# Side-chain swaps in a helical minibinder against a probable transaldolase

The binder covers a patch of a probable transaldolase formed by helices and their adjoining loops. This surface is rich in acidic and amide side chains, with a few basic and hydrophobic ones among them. The binder, 71 residues long, lays two helices across it.

Target sequence: MKIFLDTANLEEIKTAADWGVIDGVTTNPTLVAKENVPFEKRIKEICEIVKGPVSAEVTALNWNEMIEEAKKLAEIDKHVVIKIPMTKDGLKATKVLSEENIAVNMTLIFSSAQALLAMKAGARYVSPFVGRLDDISSDGMKLIEEIVQIIENYDFRAEIIVASVRHPMHIVHAALIGADIVTVPFKVLQSMFNHPLTDIGIDRFMKDWKDYQNRTK

Starting binder sequence: DLARRRERLRRILRRIGYLRRKVAEARAAGDRERAEYYLSMLLASLANYPLLLAEYRAAVERYRRTGGRDR

Predicted structure:
């Protein structure tokens, strides 16, 4: 399983990259807006740190304008993936970009029917949102299970990016199902390190080693 | 392409193992509907495996014939 970081914040990206556990970055307009820097500049800065896919989302609503914006973003770096929302115009833009070998991540997917259309349009990635489904009492992991099986049944080239991740159990469940990629907020990624038995074990080992050293001086 | 097909074979074998466990868990819990759900996926993956294996073997042969120029 690949792990992407869901942020536009450079300090978070540098920190997670230094841990050696991230394979890419996903951004969105809300995340980029928080950084108060020009969008294309921030995407370029991210690509200088990360040696893997970097998702940059178009803001246009019309497919012609989506394509123009996408081609400009793709020129920033070879790792740029164009993020496009699941709409009729989005599907048309995705088909054109895919035929030109520009990688697309289709986002805001909440059903297997939407994922199927995105894959048929030639999306390189599909990003189903699990946490937002869970918020309305829908089983977000059931969506992941269905998409994984559809990809296998038809040998689609698309990969799943499990998005809207809220806690480490979303990541573990997606990994057990066999999803390709998870994209994770920095806070959730940090929480994956923490376990009280790890801390207790370290304290016990350090005490025992110190006692040993004092006995053998 | 060859690397992609090899990865698909590794994933489908892991997924078959996962689906077998989910069927067993659902049966042990007496959850017939969940057991049938996972069983249908397990049968699909078991049917998909020999097809993916044949495609992988064909890709290996093309690679050997072209001196490492996979298409």
């Amino acid at each position: 399983m690949k792990i992407f970081l869901d942020t536009a914040n450079l300090e978070e990206i540098k920190t997670a990259a230094d841990w050696g556990v991230i394979d890419g970055v996903t951004t969105n307009p809300t995340l980029v807006a928080k950084e108060n820097v020009p969008f294309e500049k921030r995407i370029k800065e991210i690509c200088e740190i990360v040696k893997g896919p970097v998702s940059a989302e178009v803001t246009a609503l019309n497919w012609n304008e989506m394509i123009e914006e996408a081609k400009k973003l793709a020129e920033i770096d070879k790792h740029v993936v164009i993020k496009i929302p699941m709409t009729k115009d989005g599907l048309k833009a995705t088909k054109v970009l895919s035929e030109e070998n520009i990688a697309v991540n289709m986002t805001l997917i909440f059903s297997s029917a939407q994922a199927l259309l995105a894959m048929k349009a030639g999306a390189r990635y599909v990003s189903p949102f699990v946490g937002r489904l869970d918020d309305i009492s829908s089983d977000g992991m059931k969506l992941i299970e269905e998409i994984v099986q559809i990809i296998e049944n038809y040998d689609f080239r698309a990969e799943i990016i499990v998005a809207s991740v809220r806690h480490p159990m979303h990541i573990v469940h997606a990994a057990l199902i066999g999803a390709d990629i998870v994209t994770v907020p920095f806070k959730v990624l940090q929480s994956m390190f923490n376990h009280p038995l790890t801390d207790i074990g370290i304290d016990r080992f350090m005490k025992d080693w110190k006692d040993y050293q004092n006995r053998t001086k | 392409d060859l690397a992609r097909r090899r990865e698909r074979l590794r994933r489908i074998l892991r997924r078959i193992g996962y689906l077998r466990r989910k069927v067993a868990e659902a049966r042990a819990a007496g959850d017939r509907e969940r057991a049938e759900y996972y069983l249908s996926m397990l049968l699909a993956s078991l049917a998909n495996y020999p097809l993916l294996l044949a495609e992988y073997r064909a890709a290996v042969e093309r690679y050997r014939r072209t001196g490492g120029r996979d298409r």

Nothing here is measured in the lab: both the structures and the effects of the swaps are computed predictions. Each mutant is made from the running best and compared with it. Residues numbered above 100 belong to the target, and all others to the binder.

## R to T at position 15

R15, in the binder's first helix, forms a salt bridge with target E145, rests against V148, and hydrogen bonds to Q149 and the backbone of I177. The threonine mutant scores far below the starting design and cannot be placed reliably on the target. Threonine is probably too short to span these partners, and it has no charge to offer E145.

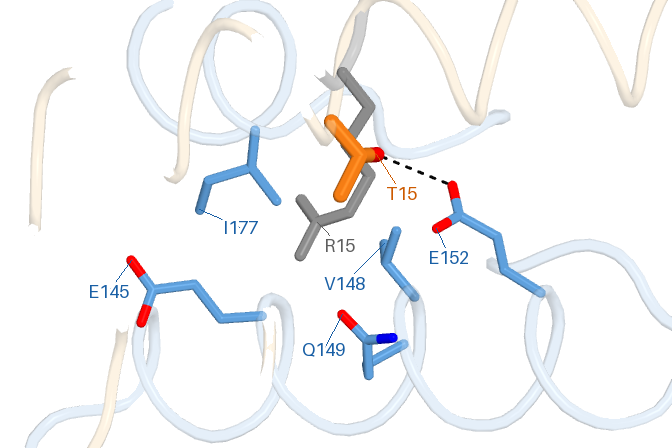
R to T at position 15 near target E145, Q149 and I177, with the old side chain gray, the new one orange and target residues blue. Here and below, any dashes link polar atoms that lie close in one sampled model; the discussion ignores those that don't recur across predictions.

## Y to K at position 38

Y38, in the second helix, only grazes target E145. With lysine here, predicted affinity is much lower, and the binding pose is uncertain. So faint a contact does not explain the loss, though the ring may help support the binder's own structure.

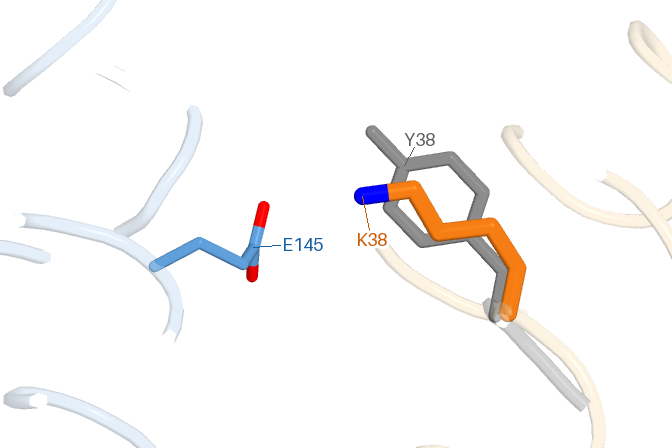
Y to K at position 38 beside target E145, with the mutant overlaid on the earlier design's pose.

## Y to W at position 37

Y37, in the second helix, lies against target K142. The tryptophan mutant ranks better and becomes the running best. W37 touches both K142 and E146, suggesting that its larger ring covers more of their side-chain carbons. Elsewhere, binder R8 shifts its hydrogen bond from the backbone of F156 to that of E152, and D1 loses its salt bridge with R157.

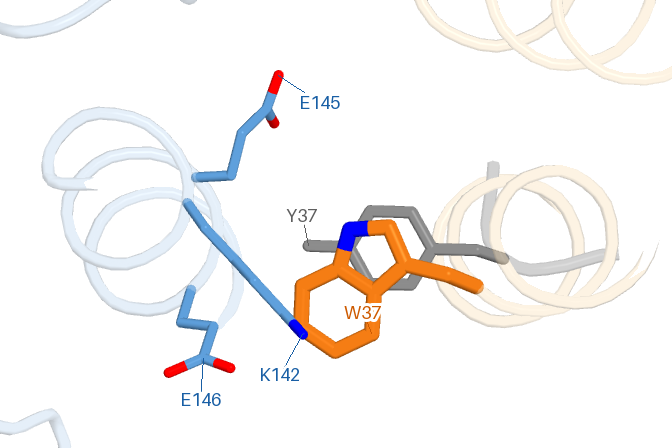
Y to W at position 37, with target K142, E145 and E146.

## L to V at position 19 and R to Q at position 34

L19, in the first helix, brushes target Q149, while R34, in the second, pairs with D139. The double mutant ranks far worse than the running best and has no dependable pose. Losing the salt bridge is a plausible cause, but valine also favors helices less than leucine does, and the two effects cannot be separated.

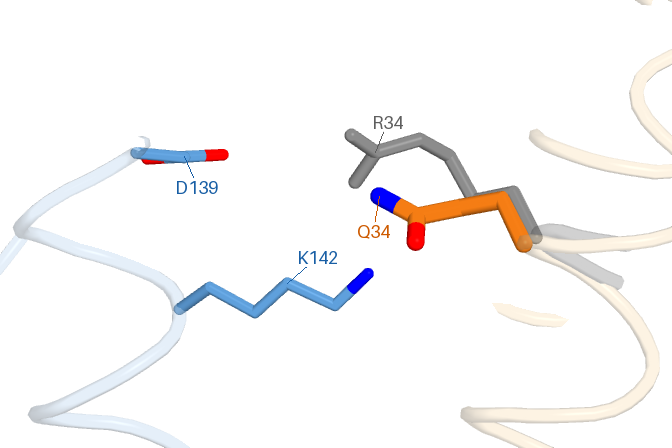
R to Q at position 34, with target D139 and K142.

## R to F at position 4

R4, early in the first helix, forms a salt bridge with target D155 but also presses against the like-charged R157. Phenylalanine scores above the running best and is carried forward with W37. F4 lies against R157, while binder R5 takes over the bridge to D155 and R8 regains the backbone of F156; W37 no longer touches E146. The ring likely preserves packing on the target arginine without the repulsion.

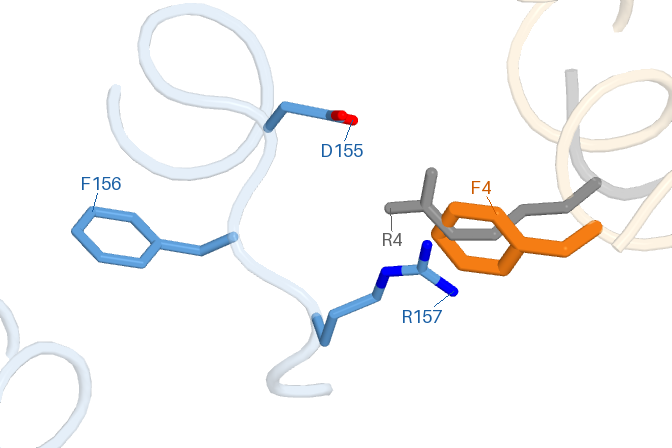
R to F at position 4, with target D155, F156 and R157.

## F to Q at position 4 and A to Q at position 44

F4 rests on target R157, and A44, in the second helix, lightly touches Q149, E152 and N153. Predicted affinity is lower with the two glutamines. Q44 meets Q149 and hydrogen bonds to N153, but Q4 finds no lasting partner. Losing the ring may outweigh the new contacts, although Q44 could carry a cost of its own.

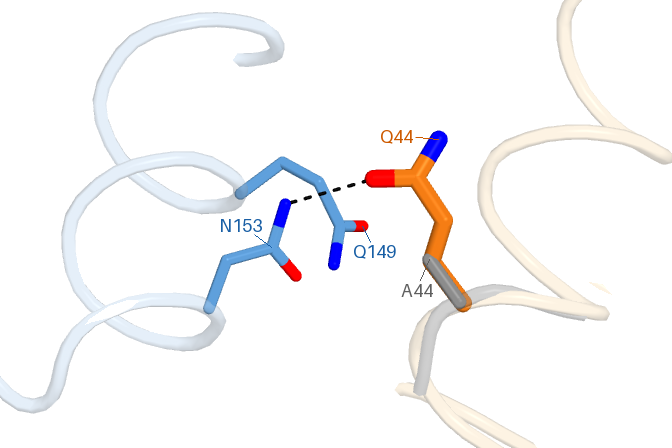
A to Q at position 44, with target Q149 and N153.

## L to I at position 19 and W to Q at position 37

In the running best, L19 skims target E145 and Q149, and W37 leans on K142 and E145. This mutant ranks worse. I19 stays peripheral, Q37 holds no consistent contact, and binder R15 switches its salt bridge from E145 to E152. Lost aromatic packing would fit the earlier result at position 37, but isoleucine may contribute too.

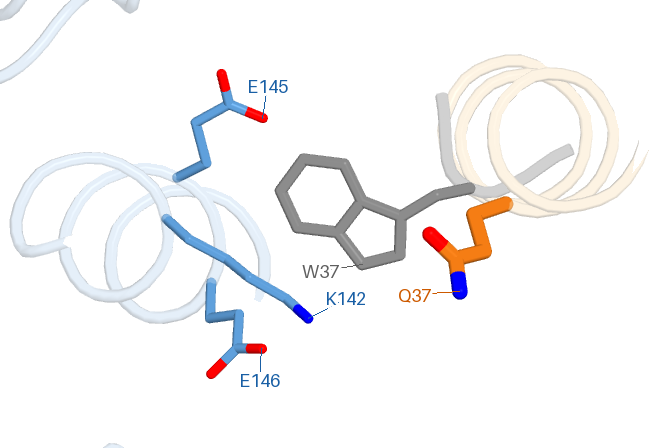
W to Q at position 37, with target K142, E145 and E146.

## R to N at position 11

R11 reaches from the first helix to form a salt bridge with D180, in a target loop. Asparagine scores about level with the running best and is not kept. N11 hydrogen bonds to the backbone of G178, R8 gains a bond to the backbone of A158, and R15 adds a bridge to E152. These contacts may compensate for the missing charge pair.

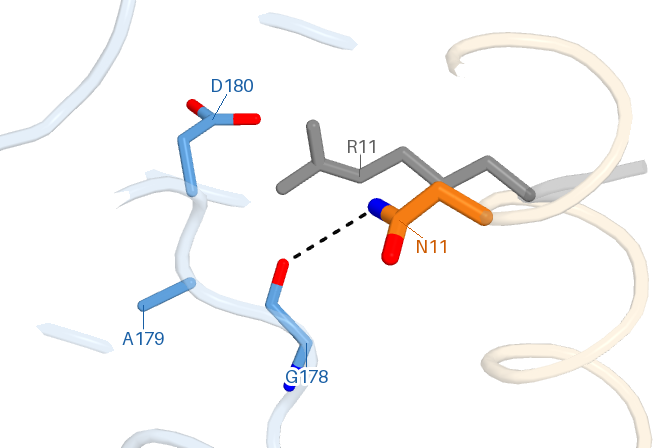
R to N at position 11, with target G178, A179 and D180.

## M to L at position 41

M41, in the second helix, sits against target Q149. Predicted affinity is essentially unchanged with leucine, so methionine stays. L41 makes the same contact, which suggests that either medium-sized hydrophobic side chain can fill the space.

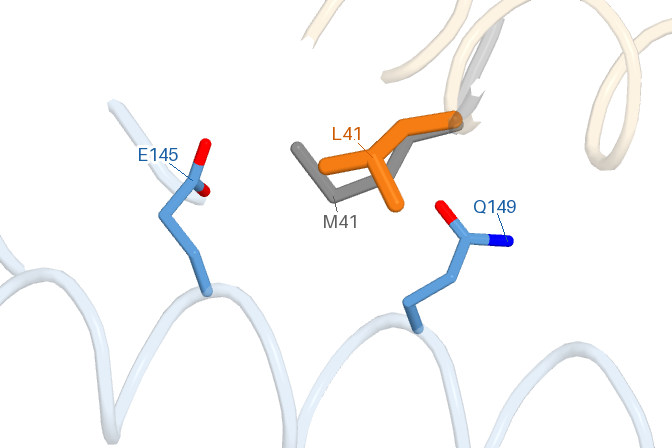
M to L at position 41, with target E145 and Q149.

## F to M at position 4 and R to P at position 8

F4 contacts target R157, while R8, a helical turn along, pairs with D155 and hydrogen bonds to the backbone of F156. The mutant scores far below the running best. Neither new residue keeps hold of the target loop. Proline probably distorts the helix as well, though its share of the loss is not isolated.

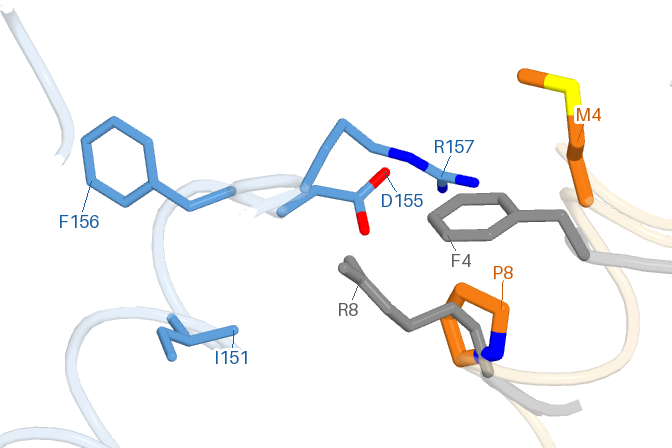
F to M at position 4 and R to P at position 8, with target I151, D155, F156 and R157.

## Y to W at position 18

Y18, in the first helix, nestles against target E145, L176 and I177 and hydrogen bonds to E145. Tryptophan ranks worse. W18 touches the same residues but lacks the hydrogen bond, and R15 trades its bridge with E145 for one with E152. Binder Y38 now bonds to E145, yet tyrosine's size and hydroxyl at position 18 appear to suit this site better.

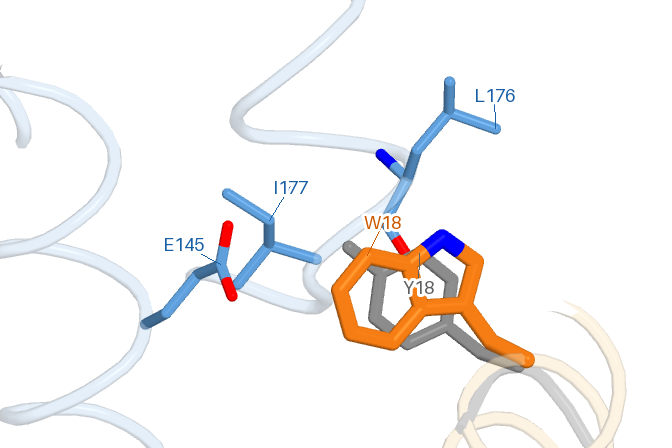
Y to W at position 18, with target E145, L176 and I177.

## R to Y at position 11

This swap replaces the arginine that pairs with target D180. Predicted affinity is lower. Y11 lies against V148 and G178 and hydrogen bonds to the G178 backbone. Because asparagine gives up the same salt bridge at no clear cost, the likelier problem is fitting a bulky ring beside this loop.

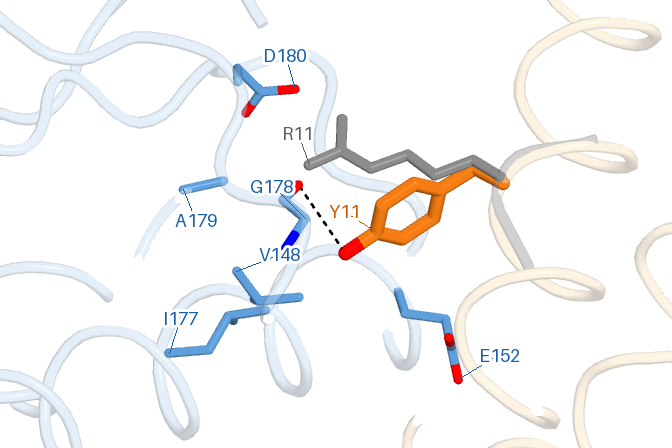
R to Y at position 11, with target V148, G178 and D180.

## R to E at position 15 and Y to L at position 38

R15 engages target E145, V148, Q149 and I177, whereas Y38 scarcely reaches E145. Together the swaps rank far worse, and no reliable pose emerges. Glutamate would be expected to repel the acidic target helix. However, each position has already proved sensitive alone, so neither swap can take all the blame.

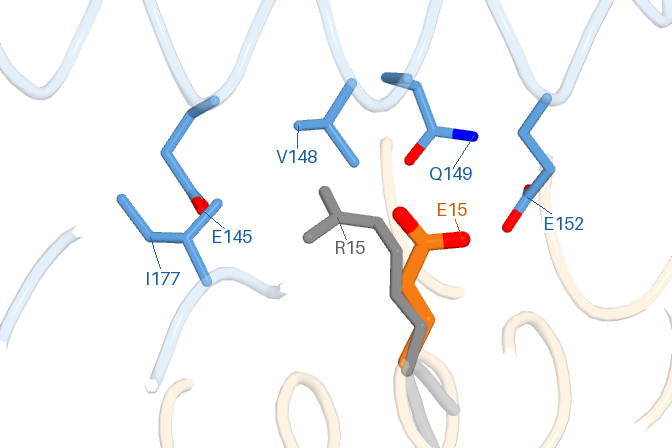
R to E at position 15 near target E145, Q149 and E152, with the mutant overlaid on the earlier design's pose.

## F to I at position 4 and Y to K at position 18

F4 lies on target R157, and Y18 bonds to E145 while covering L176 and I177. Predicted affinity is much lower for this pair, and the binder's placement is unresolved. Removing a ring from each end of the first helix's contact surface may loosen its hold, but the individual effects are unknown.

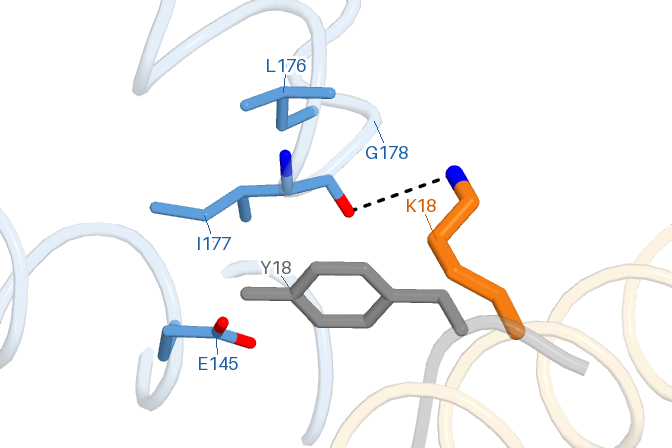
Y to K at position 18, with target E145, L176, I177 and G178.

## R to K at position 11 and E to R at position 55

R11 pairs with target D180, while E55, in the second helix, has no persistent partner in the running best. The mutant scores above that design, and both swaps are kept. K11 preserves the bridge to D180, and R55 settles against D155 in a new salt bridge. Reversing the charge near D155 is a plausible source of the gain, although neither swap is tested alone.

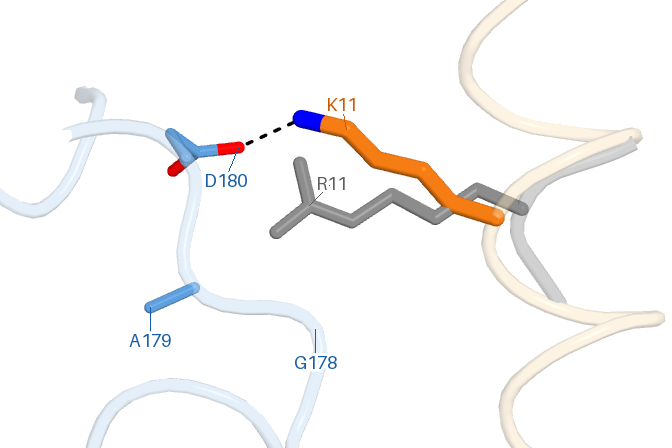
R to K at position 11, with target G178, A179 and D180.

## L to A at position 13

L13, in the first helix, makes no sustained contact with the target. Alanine ranks about the same and is not carried forward. A13 also stays clear of the target, consistent with a position outside the interface.

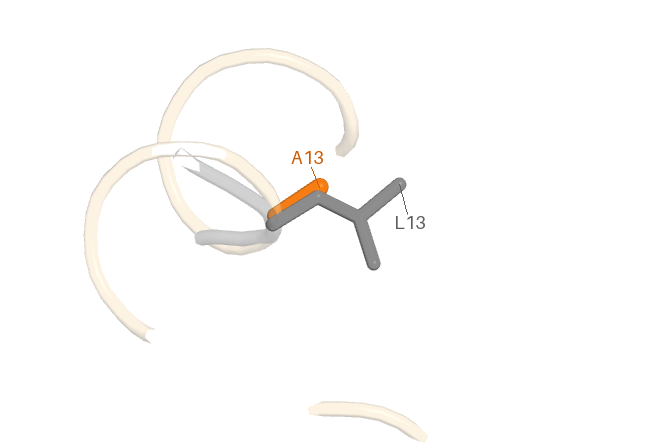
L to A at position 13, with no target residue near enough to draw.

## The resulting design and the target's preferences

The best design overall ranks far better than the start and has a confidently predicted interface. It carries R to F at position 4, R to K at position 11, Y to W at position 37 and E to R at position 55.

Final binder sequence: DLAFRRERLRKILRRIGYLRRKVAEARAAGDRERAEWYLSMLLASLANYPLLLARYRAAVERYRRTGGRDR

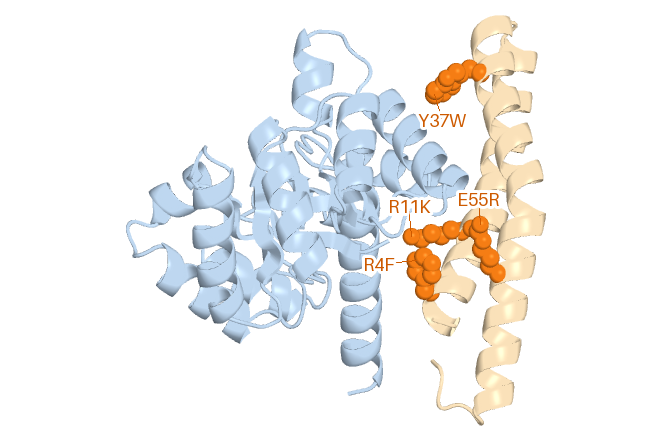
The whole final complex, with the target pale blue, the binder pale orange and side chains that differ from the start as orange spheres.

The predictions favor a binder that meets the target's acidic residues with long, positive side chains. R15 is central, linking target E145, V148, Q149 and I177, while R5, R8 and R55 gather around D155. Position 11 accepts lysine or arginine opposite D180, or a small polar asparagine. Along the second helix, methionine or leucine at position 41 covers Q149. The unvaried S45 and N48 supply hydrogen bonds across Q149, E152 and N153.

Opposite the target's basic residues, the predictions favor aromatic rings: phenylalanine at position 4 against R157, and tryptophan at position 37 against K142. They also favor tyrosine at position 18, where it combines a hydrogen bond with hydrophobic packing, and keeping Y38 despite its slight contact. They disfavor threonine at position 15, tyrosine at 11, tryptophan at 18 and lysine at 38. On the less direct evidence of paired swaps, they also argue against an acid at position 15, proline within the first helix and giving up the R34 salt bridge.